# Fitting an antibody to a bacterial pathogenicity locus protein

How can a binder cover a surface where nonpolar side chains lie right beside charged ones? That is the problem at this site on a bacterial protein known as Pathogenicity locus, where helices and loops mix leucine, methionine and phenylalanine with arginines and acidic residues. All structures and binding effects described here are computed, not measured.

Target sequence, possibly a single domain: MTTESRSADRALRSLQSLPGIGPSLAADLARLGFREPEDLAGQDGLTLFRMLEAHTGLRQDPLVLDAFRCACHSASSLEHDKELIKPWVWARTRPSRMELALM

Starting antibody Fv: VH: QVKLVQSGAEVKKPGASVKVSCKASGYDFTRYPIAWVRQAPGQGLEWIGEILDLVDWTNYAQKFQGRATMTADTSTSTVYMELSSLRSEDTAVYYCARLATPAVKDAVWGQGTTVTVSS VL: DIQMTQSPSSLSASVGDRVTITCQASQDIFKLLNWYQQKPGKAPKLLIYYASNLASGVPSRFSGSGSGTDYTFTISSLQPEDIATYYCQQYFKRPLTFGGGTKVEIK

Co-folded model of the target and the binder:
């Protein structure tokens, strides 16, 4: 872990409070303009996933889409279904790559 | 009150460099990307790149890679953009801006800095 | 890179007219599009973000719509103070890119 990576970990601790958001994804979100969990309120996790793939030029792990969808939902509501704050639950309704291309 | 204030106009010869400053006030500029956008006389807007001090990150449009350098000085709340190997086609107004993102639902622009490159 | 094709490049209309400007992206930008107003000698001013949301303090005569690759900006009743050049800008993908601009004048 580089000195820069450890700095991002501390600077972005609040984003990492969201389910499924580790240091790497928190830094990516910061580059896209998100700094606090409240910034994800009202955002669409699929849109964020598409932006990340466009930003990096690389296909991302489908688990990242699950994490983004969960995080946006968790940030958008004061009361949560206990299942919907678990990132892996979102895999049940995850679009396939073919479906993403058609959407 | 969020504000971006830029340094004054510059006149340069081809081959020289220019360094434009952008002083931020009214917010913690280190936590937001600051972009640089230029506009040649009578032309549209062109994104040069951006800097995010929070994670020590810069990102340049391919056209400017190797010529543009963006830095930040947190002690003075100032971002700099330096453009080297100037040509006449670099004559433009250079803006710094905190642009809208999905999270940031406003935009704040500096007043612009005119850079003129002539023989 | 995402090219933004903006039409028309200029227009002339009377006070009170409905003005429509279009912007087409070379690929889907998922509504991640801003509209700016720029008056001579001034920096751009954000009017619309996320394709259709009015920025704070912007009069309700300004509106935006669209999805996918096709976006529209409308001034419902043109006012003298609306003389400016208008730009669309996508923020889905780096580099951020702008439309070529539409200069709006009063007849």
């Amino acid at each position: 872990m580089t000195t820069e990576s450890r700095s991002a970990d501390r600077a972005l601790r609040s984003l990492q409070s969201l389910p499924g958001i580790g240091p790497s994804l928190a830094a990516d979100l910061a580059r896209l303009g998100f700094r606090e969990p409240e910034d994800l309120a009202g955002q669409d996790g699929l849109t964020l996933f598409r932006m990340l793939e466009a930003h990096t030029g690389l296909r991302q792990d489908p688990l990242v889409l699950d994490a983004f969808r969960c995080a946006c939902h968790s940030a958008s509501s004061l009361e949560h279904d206990k299942e919907l704050i678990k990132p892996w639950v979102w895999a049940r309704t995850r679009p396939s790559r073919m479906e993403l291309a058609l959407m | 009150q969020v504000k971006l204030v830029q340094s004054g106009a510059e006149v340069k010869k081809p081959g020289a460099s220019v360094k434009v400053s952008c002083k931020a006030s009214g917010y913690d500029f280190t936590r937001y990307p600051i972009a640089w956008v230029r506009q040649a006389p009578g032309q549209g807007l062109e994104w040069i790149g951006e800097i995010l001090d929070l994670v020590d990150w810069t990102n340049y449009a391919q056209k400017f890679q190797g010529r543009a350098t963006m830095t930040a000085d947190t002690s003075t709340s100032t971002v700099y953009m330096e453009l080297s190997s100037l040509r006449s086609e670099d004559t433009a107004v250079y803006y710094c801006a905190r642009l809208a993102t999905p999270a940031v639902k406003d935009a704040v622009w500096g007043q612009g800095t005119t850079v003129t490159v002539s023989s | 890179d995402i090219q933004m094709t903006q039409s028309p490049s200029s227009l002339s209309a009377s006070v009170g007219d409905r003005v429509t400007i279009t912007c087409q992206a070379s690929q889907d930008i998922f509504k991640l599009l801003n509209w700016y107003q720029q008056k001579p000698g001034k920096a751009p001013k954000l009017l619309i973000y996320y394709a259709s949301n009015l920025a704070s303090g912007v009069p309700s005569r300004f509106s935006g719509s669209g999805s996918g690759t096709d976006y529209t900006f409308t001034i419902s009743s043109l006012q003298p103070e609306d003389i400016a050049t208008y730009y669309c800008q996508q923020y889905f993908k780096r580099p951020l890119t702008f439309g070529g601009g539409t200069k709006v004048e009063i007849k």

Heavy-chain residues carry the prefix H:, light-chain residues carry L:, and target residues have no prefix. Numbering is sequential along each chain. Each design makes one swap in the best design so far and is compared with it.

## The light chain near R50 and M51

L:F30, in CDR-L1, rests against R50. What does F to L at position 30 do?

Prediction: Binding is unchanged, and the swap is not kept. Leucine also rests on R50, so an aromatic ring seems unnecessary for this contact.

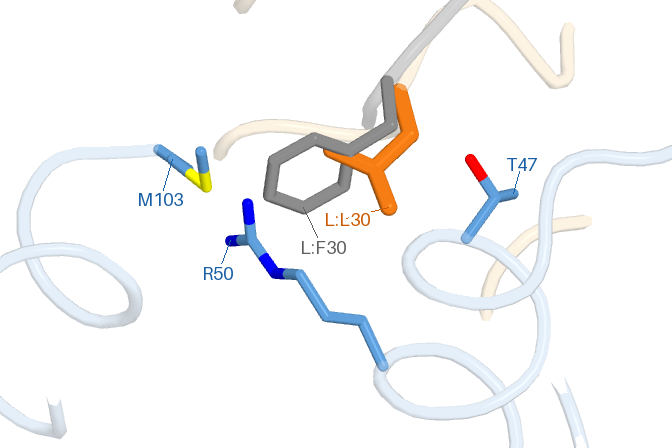
F to L at L:30 near T47, R50 and M103, with the old side chain gray, the new one orange and target residues blue. These views use one predicted model apiece and draw its polar contacts as dashes; the text goes by what most predictions agree on, which may be fewer bonds.

L:Y91, in CDR-L3, only grazes M51. How does Y to A at position 91 fare?

Prediction: The swap is tolerated but not adopted. Alanine still grazes M51, although H:P102 loses its packing there. The ring probably contributes little directly.

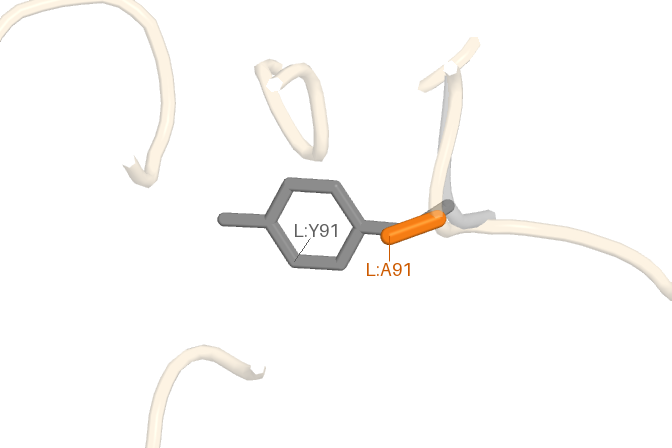
Y to A at L:91, with no target residue near enough to show.

L:L32, in CDR-L1, lies against M51. What follows from L to K at position 32?

Prediction: Binding is far weaker, and leucine stays. The complex can no longer be placed reliably. A charged amine is probably a poor neighbor for this nonpolar methionine.

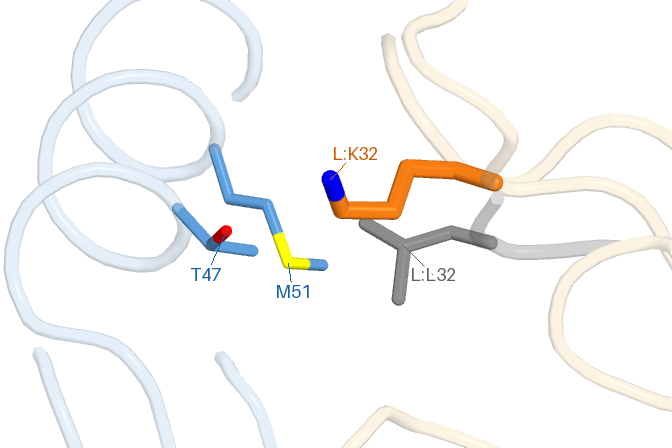
L to K at L:32, beside T47 and M51.

## CDR-H3 against F34 and D39

H:A103 nestles against F34 and D39. What is the effect of A to F at position 103?

Prediction: The swap is very damaging and is dropped. No dependable binding arrangement emerges, suggesting that a space suited to a methyl group cannot hold a ring.

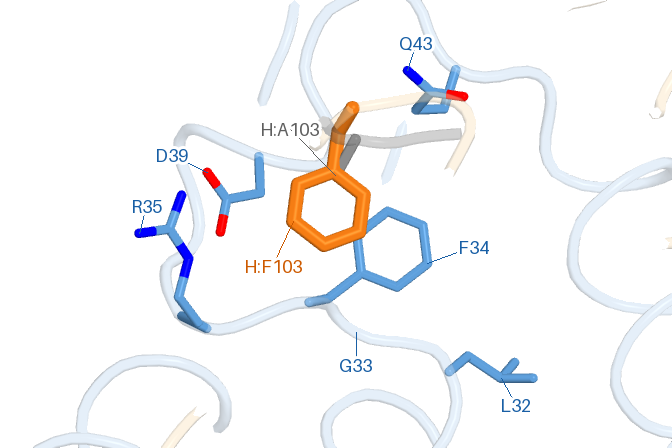
A to F at H:103, among L32, G33, F34, R35, D39 and Q43.

And A to Y at position 103, replacing the same alanine beside F34 and D39?

Prediction: Affinity is again much lower, with no trustworthy model of the complex, so alanine remains. A hydroxyl could in principle bond to D39, but the ring's bulk likely dominates.

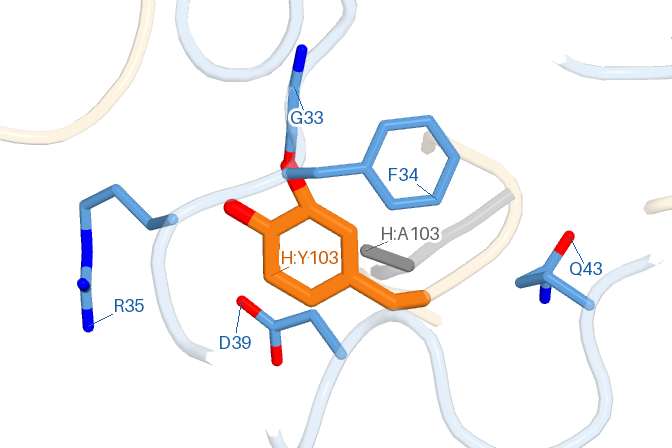
A to Y at H:103, with G33, F34, R35, D39 and Q43.

## CDR-H2 near L12

H:V55 touches the target's L12. What comes of V to I at position 55?

Prediction: Binding is stronger, and this becomes the best design so far. Isoleucine packs against A27 and R31 in this model, in place of L12. Its extra carbon probably extends its reach to the alanine and the arginine's nonpolar stem.

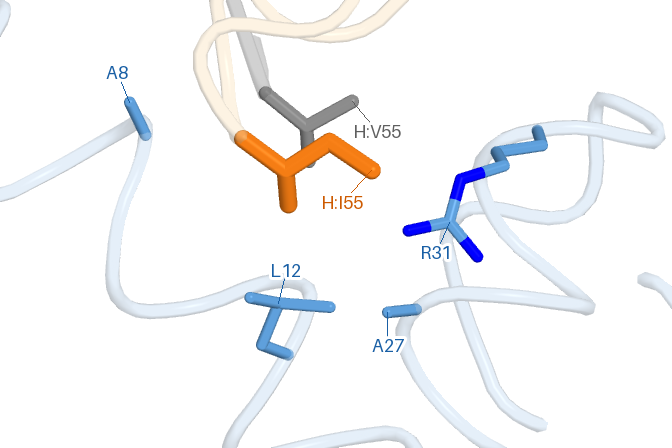
V to I at H:55, surrounded by A8, L12, A27 and R31.

## CDR-L3 near M51 and H55

L:Y91 still only brushes M51. What about Y to L at position 91?

Prediction: Binding is reduced, so tyrosine stays. Leucine holds no consistent target contact. Elsewhere, H:Y32 loses a hydrogen bond to R35, H:L54 leaves A8, and H:T101 leaves G33. The effect may be indirect, and the contacts do not explain why alanine is tolerated here while leucine is not.

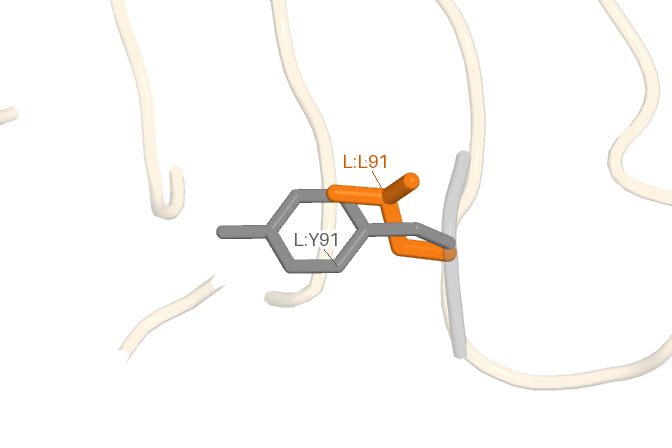
Y to L at L:91, with no target residue close enough to draw.

L:R94 makes only glancing contact with R31 and H55. How does R to L at position 94 compare?

Prediction: Affinity is higher, and the swap is carried forward. Leucine packs on H55, the backbones of L:Y91 and L:F92 gain hydrogen bonds to that histidine, and H:P102 reaches L48. In exchange, H:L52 leaves R31 and H:W57 leaves H55. Removing a positive charge near R31 may let the loop settle against H55.

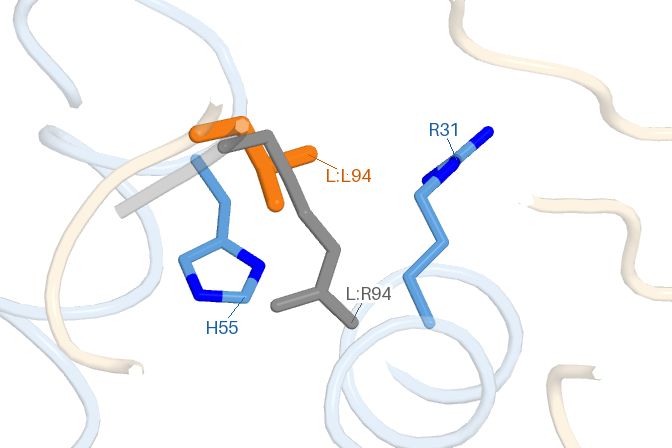
R to L at L:94, next to R31 and H55.

## CDR-H2 at A30

H:L52 sits on A30. What happens with L to Y at position 52?

Prediction: Binding is unchanged, and leucine is retained. Tyrosine hydrogen-bonds to the A30 backbone and packs on A30 and R31. H:R31 also bonds to the A11 backbone, and H:L54 meets L12. These gains may be offset as H:R31 nears the like charge of R35 and H:P102 leaves L48.

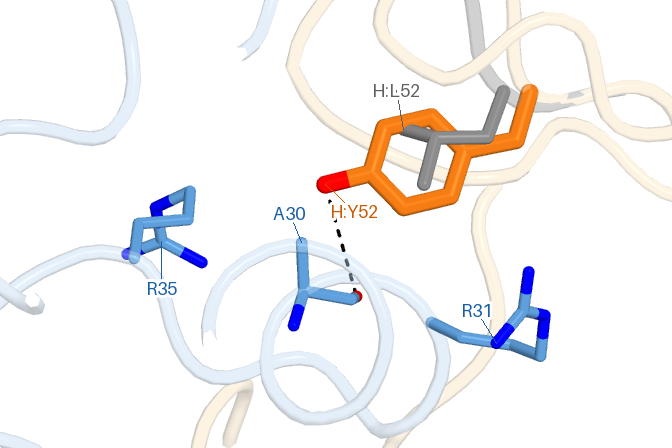
L to Y at H:52, with A30, R31 and R35.

## The light chain at M103 and H55

L:D28, in CDR-L1, scarcely reaches M103. What does D to N at position 28 do?

Prediction: The swap is expected to make no real difference and is set aside. Asparagine is just as peripheral, so the charge here probably matters little.

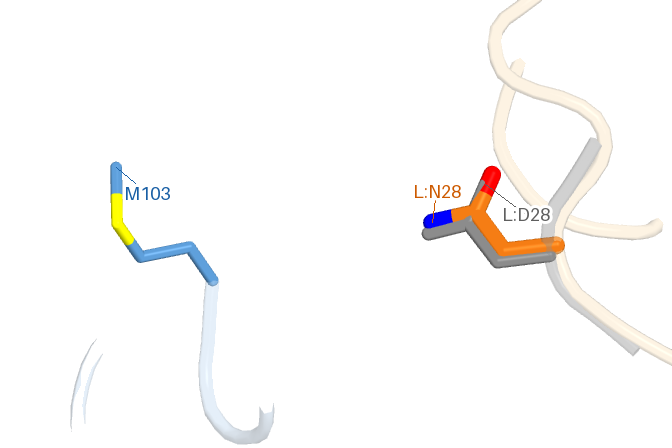
D to N at L:28, near M103.

L:L94 now rests on H55. What results from L to F at position 94?

Prediction: Binding is weaker, and leucine stays. Phenylalanine keeps the H55 contact, but H:T101 comes off G33 and H:P102 off L48. In this particular design, the larger ring may shift how CDR-H3 sits.

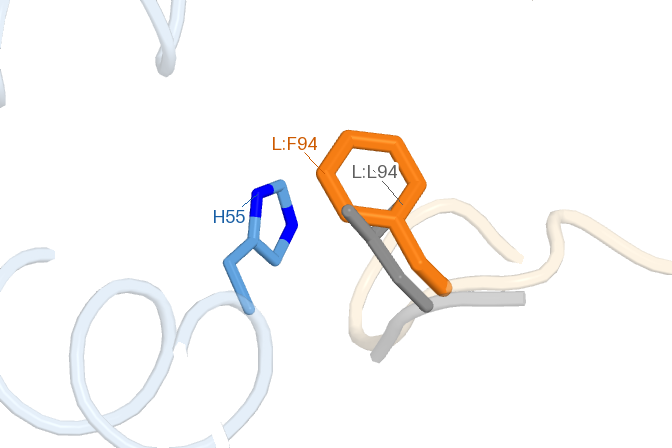
L to F at L:94, against H55.

## The heavy chain along R31 to R35

H:T101, in CDR-H3, lies against G33. How does T to Q at position 101 turn out?

Prediction: The swap is tolerated without being kept. Glutamine gives up the G33 packing for a hydrogen bond to the R31 backbone, while H:L54 picks up L12. The exchange appears roughly even.

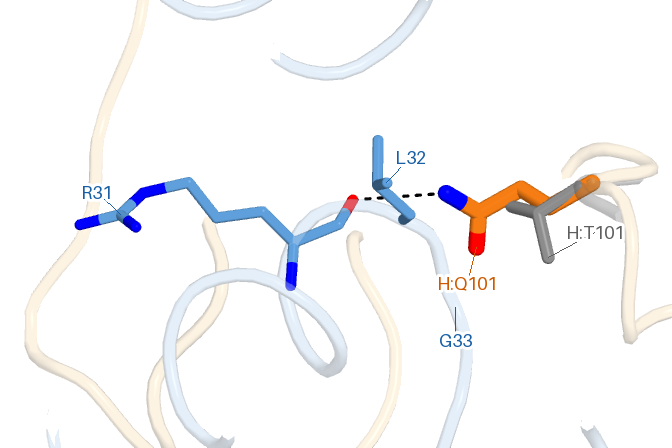
T to Q at H:101, alongside R31, L32 and G33.

H:Y32, in CDR-H1, both packs against R35 and hydrogen-bonds to it. What follows from Y to R at position 32?

Prediction: Affinity is much lower, and the swap is rejected. Arginine still packs on R35, bonds to the G33 backbone and forms a salt bridge with D39. Neighboring residues add contacts too, though H:P102 loses L48. The likely cost is trading tyrosine's ring and hydrogen bond for a positive charge right beside R35.

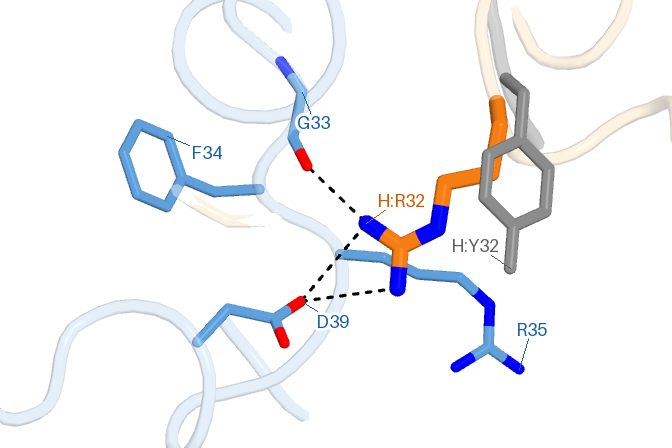
Y to R at H:32, with G33, F34, R35 and D39.

What about Y to K at position 32, replacing that same partner of R35?

Prediction: Binding is greatly reduced, so tyrosine remains. The antibody's placement becomes uncertain, leaving no contacts to interpret, but repulsion from R35 would fit both lysine and arginine.

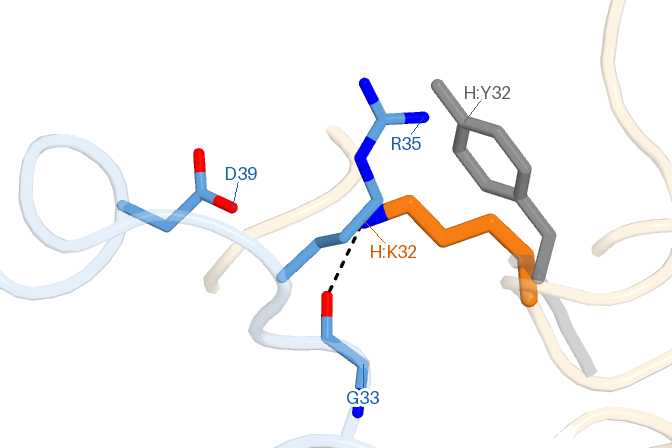
Y to K at H:32, near G33, R35 and D39.

## CDR-L1 at M51

L:L32 packs against M51. What is the effect of L to F at position 32?

Prediction: Binding is about the same, and the swap is not taken up. The ring covers T47 as well as M51, and CDR-H3 gains contacts with G33. However, H:P102 loses M51, L48 and its backbone bond to Q43. Staying nonpolar seems to matter more here than size.

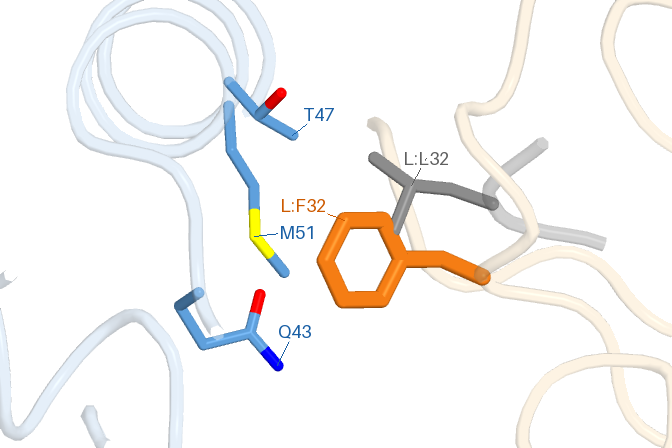
L to F at L:32, with Q43, T47 and M51.

## CDR-H1 near R31 and G33

H:P33 only skims R31 and G33. What comes of P to K at position 33?

Prediction: Binding is far stronger, making this the best design so far. Lysine lies along R31 and hydrogen-bonds to its backbone. Although both residues are positive, their nonpolar stems can pack together while the amine reaches a carbonyl near the helix end. Proline can donate no such bond, and removing it may also relax the loop.

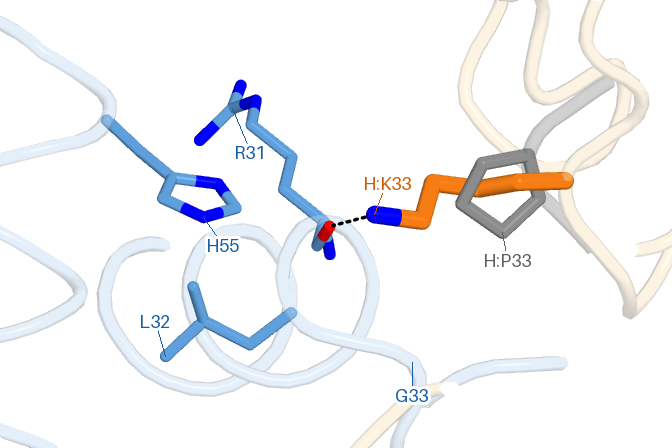
P to K at H:33, among R31, L32, G33 and H55.

## CDR-H3 and CDR-L3 along M51 and H55

H:P102 packs on F34 and M51, and its backbone hydrogen-bonds to Q43. How does P to L at position 102 fare?

Prediction: Affinity is unchanged, and proline is kept. Leucine holds F34 and M51 and packs on Q43, which may compensate for the lost hydrogen bond.

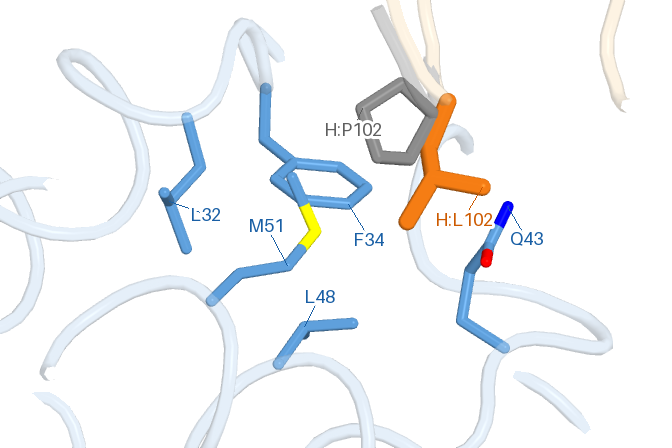
P to L at H:102, with L32, F34, Q43, L48 and M51.

L:L94 still rests on H55. What does L to F at position 94 do with H:K33 present?

Prediction: This time the swap is tolerated, though not adopted. Phenylalanine again packs on H55, with no other contacts changing. Its cost may depend on the rest of the interface, but it offers no gain in either setting.

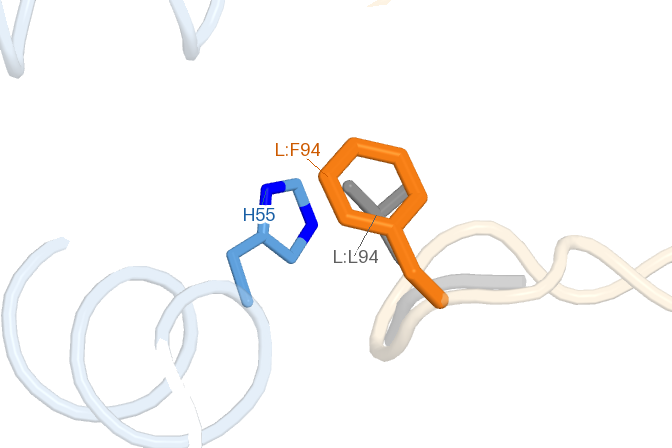
L to F at L:94 in the design carrying H:K33, beside H55.

## What the target wants from a binder

The best design overall carries V to I at heavy position 55, R to L at light position 94, and P to K at heavy position 33. Its predicted binding is far stronger than that of the starting antibody, and its interface is modelled with confidence.

Final sequence: VH: QVKLVQSGAEVKKPGASVKVSCKASGYDFTRYKIAWVRQAPGQGLEWIGEILDLIDWTNYAQKFQGRATMTADTSTSTVYMELSSLRSEDTAVYYCARLATPAVKDAVWGQGTTVTVSS VL: DIQMTQSPSSLSASVGDRVTITCQASQDIFKLLNWYQQKPGKAPKLLIYYASNLASGVPSRFSGSGSGTDYTFTISSLQPEDIATYYCQQYFKLPLTFGGGTKVEIK

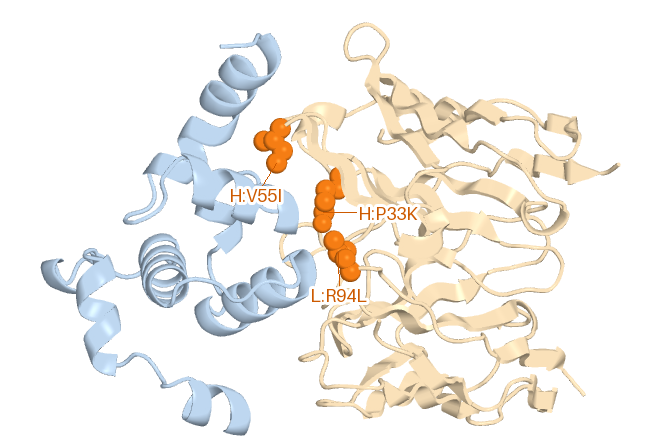
The final complex, with the target pale blue, the binder pale orange and the side chains that differ from the start as orange spheres.

Around the target's R31, the predictions favor a long side chain that can bond to the backbone, H:K33, together with nonpolar cover from H:I55, which touches L12 and R31 in the final model. At R35 they favor the neutral ring and hydroxyl of H:Y32. Nearby, H:R31 forms a salt bridge with E36, though no design tests its importance.

The surface from F34 to H55 is best served, in these predictions, by nonpolar residues of the right size: a small H:A103 against F34 and D39, proline or leucine at H:102, leucine or phenylalanine at L:30 and L:32, and leucine at L:94. L:F92, never swapped, spans R50, M51 and A54.

The predictions argue against aromatic bulk at H:103, leucine at L:91, and positive charge at H:32, L:32 or L:94. Charge has to be judged position by position: lysine is expected to hurt greatly at H:32 and to help greatly just one residue along.